Side-chain swaps in a minibinder against a MoaD/ThiS family protein

The target was a MoaD/ThiS family protein from the TACK group.

Target sequence: MPLIEDFLDMYSMWKHVERTIKVYVQGELLELPWNTTVRDIHDMTDHNRESYIALVNGKPAPEDRYLEEGDVVMFTRITYHFSPVGGRG

Starting minibinder: SKELIKYIKNVIEKIAKLVKKYYKGSKLQLRVALYHLKKAEEEAIKEALKGGSKKAVIKIIMQPIPYIASLAKSDKDAEKFIQEVMEVLSQ

In silico complex, binder last:
Amino acid sequence: MPLIEDFLDMYSMWKHVERTIKVYVQGELLELPWNTTVRDIHDMTDHNRESYIALVNGKPAPEDRYLEEGDVVMFTRITYHFSPVGGRG
Amino acid sequence: SKELIKYIKNVIEKIAKLVKKYYKGSKLQLRVALYHLKKAEEEAIKEALKGGSKKAVIKIIMQPIPYIASLAKSDKDAEKFIQEVMEVLSQ
């Protein structure tokens, strides 16, 4: 069993190196691990990738993009255009 | 290793209650914290299925704990949270 002192030392060390990033998601400031990706944000916030596109700083972003300190993430629903005749021109 | 998987599920349930006890903030931030705990549970179960030891499983479960502890309102609360997690894991 690891000693509690070892874990408290690990926490103190982790906190000292500031292993989180601060990212805005849907207008709320979140503290996330430094290695968080766009794919992770979809999963964490229950925005499935079939229905939502993640916009990072106003632009669509690839799923494997790492988030960075100060990023602004918003989700928008994927929208399909339908014509009255049911086709594409 | 059915016994080890049962242990994993039991301690993760207890740790999730501790996360909710110590975190007082936005619901979205809490969801993110609990997501990391759930991912650790999934990885710990995979380790147990591969024949991994209880020690190995505990190491996996502990991986997200410093991050989750950092979300506490004070270092005092973070340290108390970690102490209670260790108590759960020692059962």

All structures, and every gain or loss in binding, were computed predictions that no experiment checked.

The first design made the binder swaps Ile5→Val, Tyr67→Phe and Ile82→Phe. Ile5 had no lasting target contact, Ile82 touched target Leu8 and Tyr11, and Tyr67 lay against Trp14, Thr20, Leu32 and Pro33, hydrogen-bonding to the Glu31 backbone. The set was predicted to destabilize the complex, so the starting sequence remained the parent, the best design so far. Phe82 moved to target Met10 and Trp14, while Phe67 lost Trp14 and the hydrogen bond, though neither change could be blamed alone.

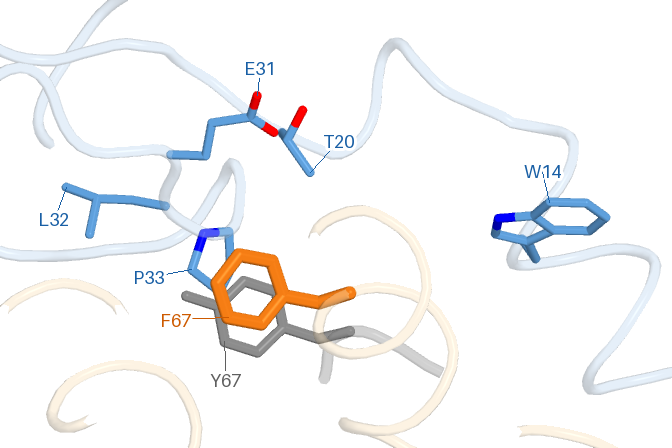
Tyr67→Phe (old side chain gray, new orange) among target Trp14, Thr20, Glu31, Leu32 and Pro33 (blue). Each close-up shows one of several predicted models, with close polar atoms joined by dashes; a bond that most other predictions lack is treated as absent in the text.

The second design combined Tyr35→Ile, His36→Met, Ile58→Leu and Ile82→Leu. On the target, Tyr35 had touched Asp43 and Met44, His36 Pro33 and Met44, Ile58 Met1, and Ile82 Leu8 and Tyr11. The modelled interface deteriorated sharply. The binder shifted, Leu82 met target Tyr11 and Trp14, and Ile35 kept only Met44, perhaps because a short nonpolar side chain suited the acidic neighbourhood poorly.

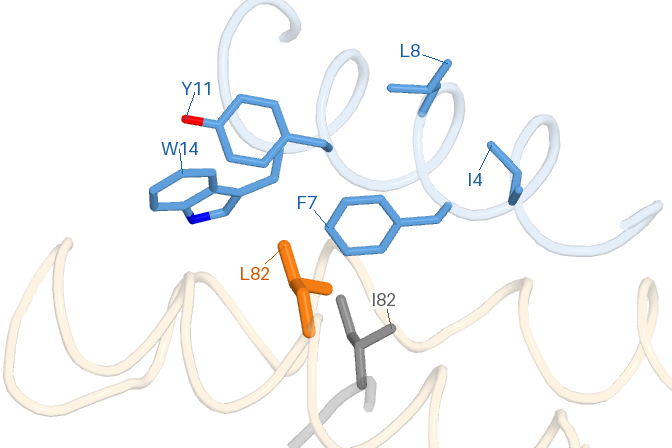
Ile82→Leu beside target Phe7, Leu8, Tyr11 and Trp14.

Next came Leu28→Lys, Met62→Glu and Leu89→Val. Leu28 had rested on target Leu30 and Thr45, Met62 on Phe7, and Leu89 only lightly on Met1. These swaps were predicted to be very harmful. No reliable placement of the binder emerged, so the cost of putting charges against nonpolar surfaces remained only a plausible explanation.

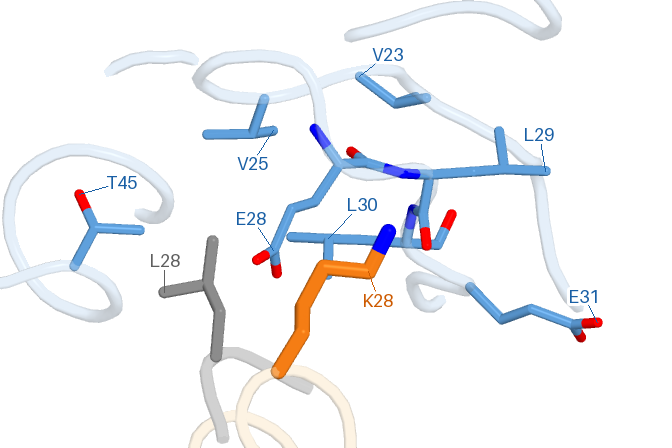
Leu28→Lys, overlaid on the parent's pose, near target Val25, Glu28, Leu30 and Thr45.

The fourth design carried His36→Gln, Tyr67→Phe and Gln83→Met. His36 had contacted target Pro33 and Met44, Tyr67 the patch around Thr20, and Gln83 Ile4. The modelled interface improved, and this design became the parent. In a shifted pose, Gln36 kept target Pro33, Phe67 covered Thr20 and Glu31 through Pro33, and Met83 reached Phe7; binder Tyr35 gained a hydrogen bond to target Asp40. Methionine against an aromatic ring may have helped. Since Phe67 also appeared in the first design, its companions probably made the difference.

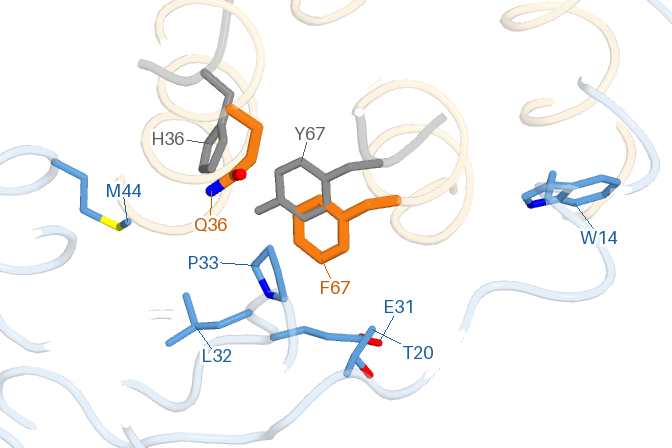
Tyr67→Phe and His36→Gln with target Thr20, Glu31, Leu32, Pro33 and Met44.

Gln29→Asn, Phe67→Arg, Asp75→Ser and Ile82→Met followed. Gln29 had hydrogen-bonded to the target's Glu31 backbone beside the patch under Phe67, while Asp75 touched target Trp14 and Ile82 touched Phe7, Met10 and Trp14. The combination was predicted to destabilize the complex severely. Its binding arrangement was too uncertain to interpret, although asparagine may have been too short for the hydrogen bond and arginine too polar to replace the ring.

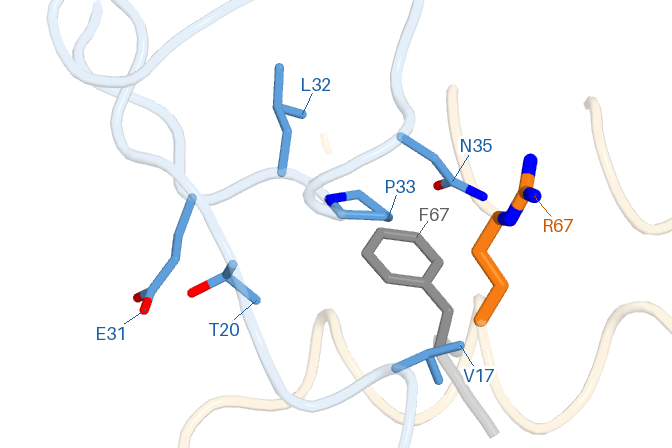
Phe67→Arg near target Val17, Thr20, Glu31, Leu32 and Pro33.

The sixth design introduced Met62→Lys, Leu71→His, Ile82→Met and Met86→Ala. Met62 had touched target Met10 and Leu71 Glu31, while Ile82 and Met86 lined the target helix from Leu3 to Trp14. Together they were predicted to stabilize the complex, and all were carried into the new parent. Lys62 formed salt bridges with target Asp6 and Asp9, His71 hydrogen-bonded to Glu31, Met82 added Tyr11, and Ala86 retained Leu3, Asp6 and Phe7. Giving the target's carboxylates polar partners probably contributed.

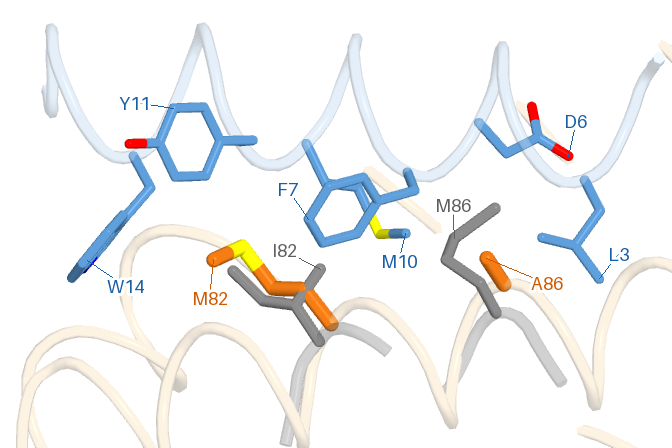
Met86→Ala and Ile82→Met along target Leu3, Asp6, Phe7, Met10, Tyr11 and Trp14.

In the seventh design, Lys62→Ser replaced the salt-bridging lysine, Asp75→Tyr and Ala78→Leu altered neighbours of target Trp14, and Glu87→Asp shortened a residue touching Leu3. The predicted effect was harmful. None of the new side chains held a lasting target contact. Serine could not replace the lysine's charge or reach, a likely part of the cost.

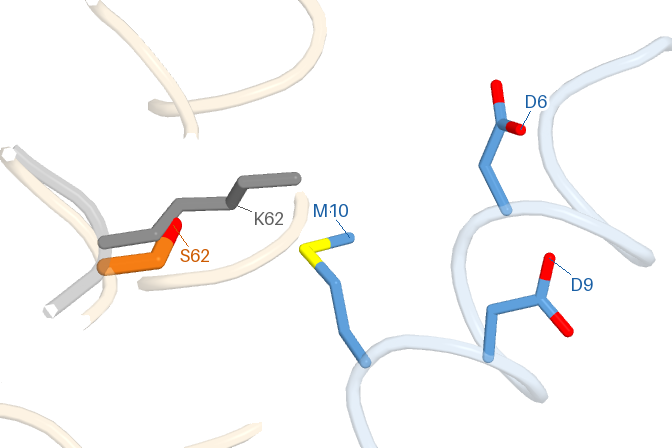
Lys62→Ser opposite target Asp6, Asp9 and Met10.

The eighth design joined Arg31→Trp, Tyr35→Asn, Met82→Phe and Met83→Gln. Arg31 had formed a salt bridge with target Asp46 and a hydrogen bond to the Met44 backbone, Tyr35 had hydrogen-bonded to Asp40 and Asp43, and both binder methionines touched target Phe7. A large deterioration of the modelled interface followed. Phe82 and Gln83 kept their predecessors' partners, but Trp31 and Asn35 merely leaned on target Met44, suggesting that the lost polar network mattered.

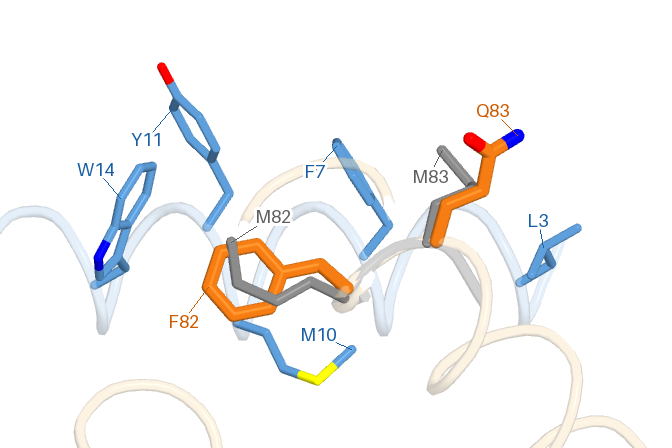
Met82→Phe and Met83→Gln against target Phe7, Met10, Tyr11 and Trp14.

The ninth design made the swaps Leu28→Gly, Val32→Leu, Gln36→Arg and His71→Phe. On the target, Leu28 had covered Val25, Glu28 and Leu30, Val32 touched Leu32 and Met44, Gln36 touched Pro33, and His71 bonded to Glu31. The complex was predicted to be strongly destabilized. Arg36 gained a salt bridge to target Glu18 and Gly28 a backbone hydrogen bond to Glu28, apparently too little to offset losing the leucine's packing and the histidine's hydrogen bond.

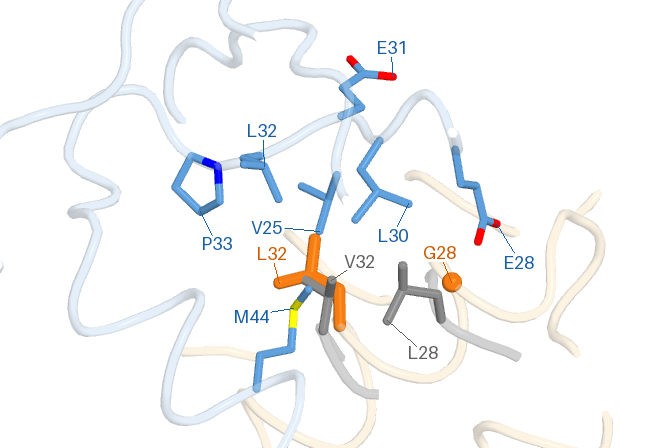
Val32→Leu and Leu28→Gly with target Val25, Glu28, Leu30, Leu32 and Met44.

His71→Gln, Asp75→Pro, Met82→Leu and Glu87→Met then changed residues facing target Glu31, Trp14, the Phe7 to Trp14 stretch and Leu3, respectively. They were predicted to be harmless but no better, and the parent stayed. Leu82 and Met87 preserved the earlier contacts, whereas Gln71 and Pro75 only grazed their partners. The His71 hydrogen bond thus seemed dispensable, at least in this combination.

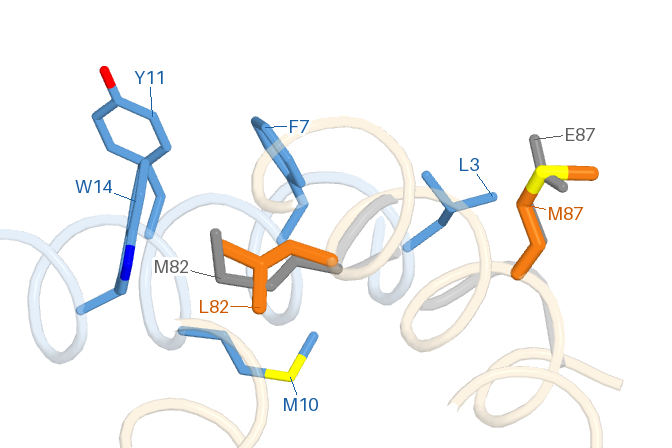
Met82→Leu and Glu87→Met beside target Leu3, Phe7, Met10, Tyr11 and Trp14.

The eleventh design exchanged aliphatic residues through Leu28→Val, Val32→Leu and Val85→Leu. Leu28 had reached target Val25, Glu28 and Leu30, Val32 had spanned Leu32 and Met44, and Val85 had touched Met10. The modelled interface deteriorated greatly. Val28 lost target Val25 and the new binder Leu32 lost target Leu32, while Leu85 kept Met10. Shape, beyond hydrophobicity alone, appeared to matter on the binder's second helix.

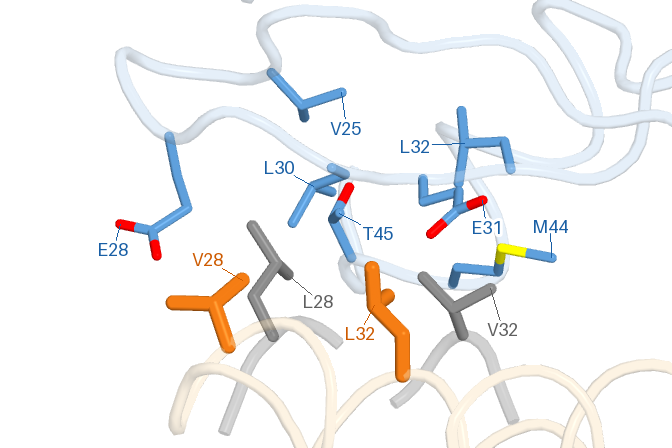
Val32→Leu and Leu28→Val facing target Val25, Glu28, Leu30, Leu32 and Met44.

The twelfth design paired Glu42→Asp and Ile58→Val with Met82→Leu and Glu87→Met. Glu42 had no regular target partner, Ile58 brushed target Asp6, and Met82 and Glu87 lay along the same target helix. The prediction was essentially neutral, leaving the parent in place. Contacts at these positions were unchanged, again suggesting that leucine could stand in for Met82.

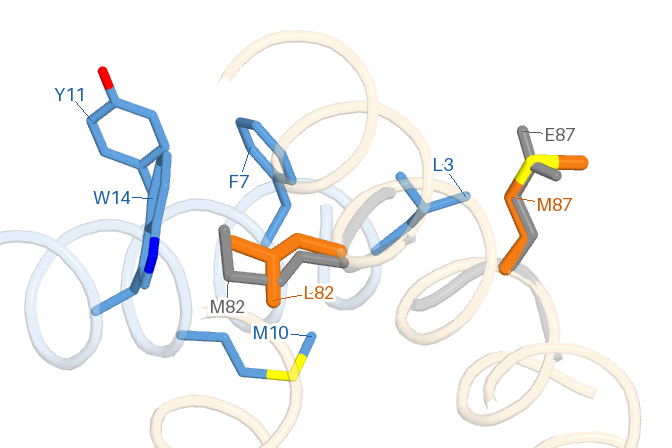
Met82→Leu and Glu87→Met along target Leu3, Phe7, Met10, Tyr11 and Trp14.

Tyr23→Ala, Phe67→Tyr and His71→Asn came next. Tyr23, in a loop, made no persistent target contact; Phe67 covered target Thr20 and Glu31 through Pro33, and His71 bonded to Glu31. The swaps were predicted to be highly harmful. Tyr67 touched only target Val17 and Thr20, and Asn71 scarcely reached Glu31. The restored hydroxyl may have displaced the ring in this pose, though Ala23 could also have disturbed the binder's fold.

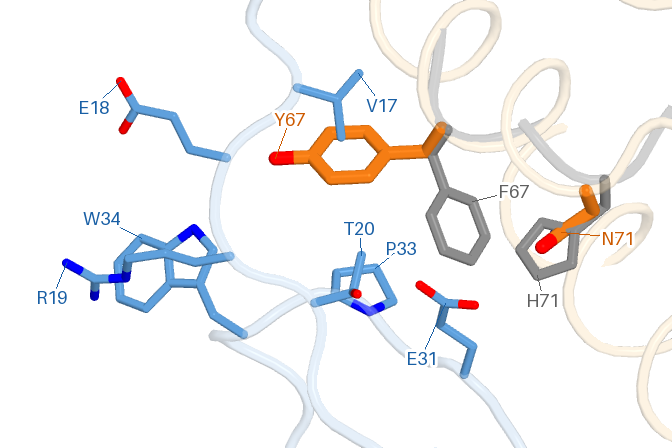
Phe67→Tyr and His71→Asn near target Val17, Thr20, Glu31 and Pro33.

The fourteenth design comprised Leu28→Phe, Gln36→Arg and Ser90→Asp, at positions that had touched the target's Val25 to Leu30 strands, Pro33 and Leu3, respectively. Marked destabilization of the complex was predicted. Phe28 added target Thr45 and Arg36 kept Pro33, but Asp90 hardly met Leu3, which binder Glu87 also lost. A charge beside that leucine may have been unfavorable, but the contacts did not explain so large an effect.

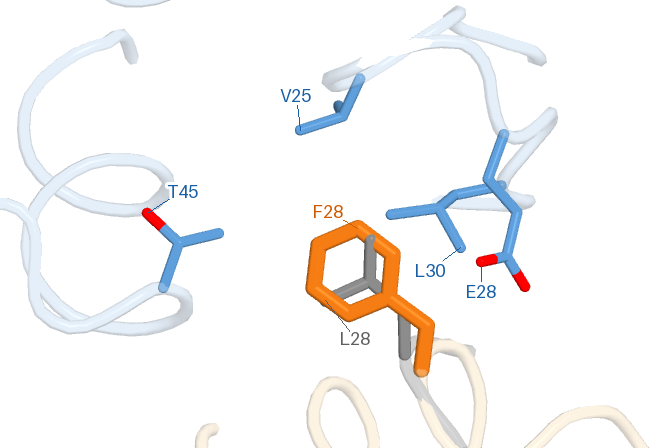
Leu28→Phe among target Val25, Glu28, Leu30 and Thr45.

The fifteenth design contained Gln29→Met, Lys62→Arg, Ala69→Thr and Ala78→Gly. Gln29 had bonded to the target's Glu31 backbone, Lys62 paired with Asp6 and Asp9, and both alanines lay near Trp14. Here the modelled interface deteriorated substantially. Arg62 kept the salt bridges, and Thr69 met target Trp14 as Gly78 withdrew. Neither Met29 nor His71 hydrogen-bonded to target Glu31, a possible cause, as was glycine's tendency to weaken helices.

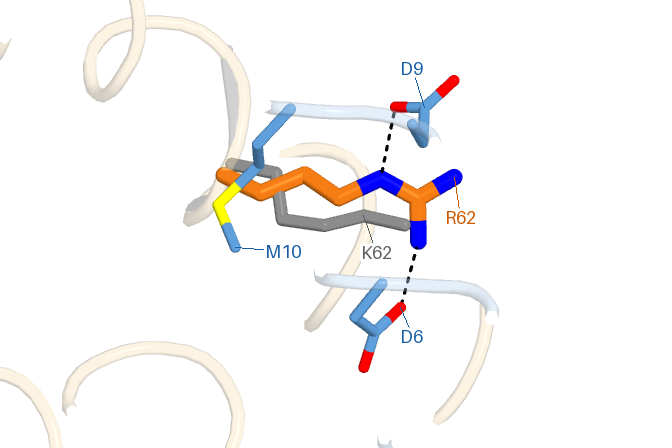
Lys62→Arg opposite target Asp6, Asp9 and Met10.

Arg31→Lys, Phe67→Ile, Met83→Ile and Ser90→Trp were then combined. The old residues had engaged target Met44 through Asp46, the Thr20 patch, Phe7 and Leu3, respectively. This set was predicted to do considerable harm. Ile83 kept target Phe7, and Trp90 added Pro2 and a hydrogen bond to Asp6, but Lys31 lost the salt bridge and Ile67 retained only Thr20. Arginine's reach and phenylalanine's broad face were apparently hard to replace.

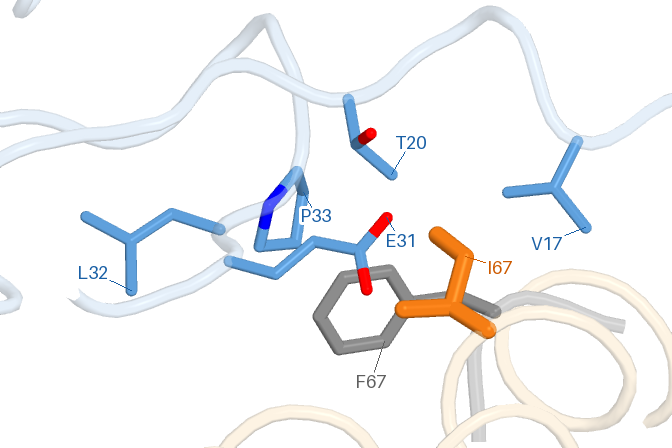
Phe67→Ile beside target Val17, Thr20, Glu31, Leu32 and Pro33.

The seventeenth design brought Arg31→Gln, Val32→Trp, Met82→Ile and Val85→Tyr. Arg31 had paired with target Asp46, Val32 sat against Leu32 and Met44, and Met82 and Val85 shared Met10. It was predicted to destabilize the complex greatly. Gln31 lost the salt bridge and Ile82 lost target Tyr11. Trp32 reached target Pro33 but may have crowded its neighbours, since binder Gln36 lost that proline and Tyr35 its hydrogen bond to target Asp43.

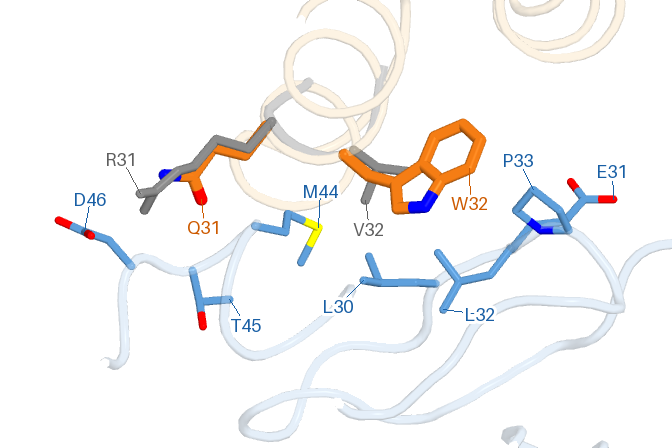
Val32→Trp and Arg31→Gln with target Leu32, Pro33, Met44, Thr45 and Asp46.

The sixth design was therefore the best overall, with a confidently modelled interface predicted to be far better than the starting one. It carried His36→Gln, Met62→Lys, Tyr67→Phe, Leu71→His, Ile82→Met, Gln83→Met and Met86→Ala.

Final sequence: SKELIKYIKNVIEKIAKLVKKYYKGSKLQLRVALYQLKKAEEEAIKEALKGGSKKAVIKIIKQPIPFIASHAKSDKDAEKFMMEVAEVLSQ

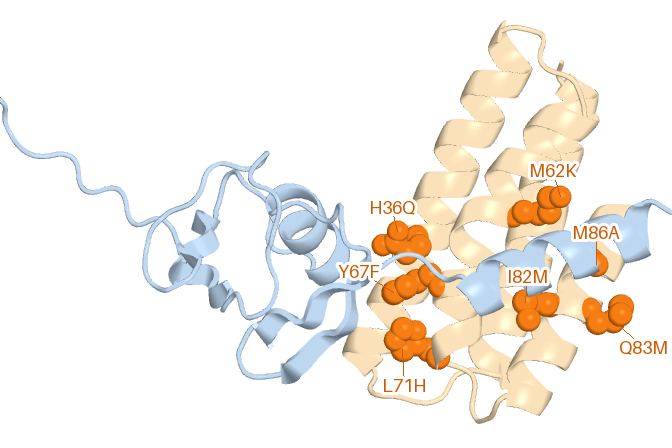
The final complex, with the target pale blue, the binder pale orange and side chains differing from the start as orange spheres.

Because swaps always came in groups, preferences at single positions remained inferences. Along the target's Leu3 to Trp14 helix, the predictions favored nonpolar packing from binder Met82 or Leu82, Met83, Val85 and Ala86, with Lys62 pairing with target Asp6 and Asp9. Over the target's strands, they favored closely fitted binder Leu28, Val32 and Phe67, with Gln29 bonding to the backbone. Target Asp40, Asp43 and Asp46 were best served by the long polar side chains of binder Tyr35 and Arg31. Binder positions 42, 58, 71, 75 and 87 tolerated some change. The predictions disfavored designs that resized residues 28 or 32, replaced Gln29, Arg31, Tyr35 or Phe67, or removed the positive charge at 62, even when new contacts formed elsewhere.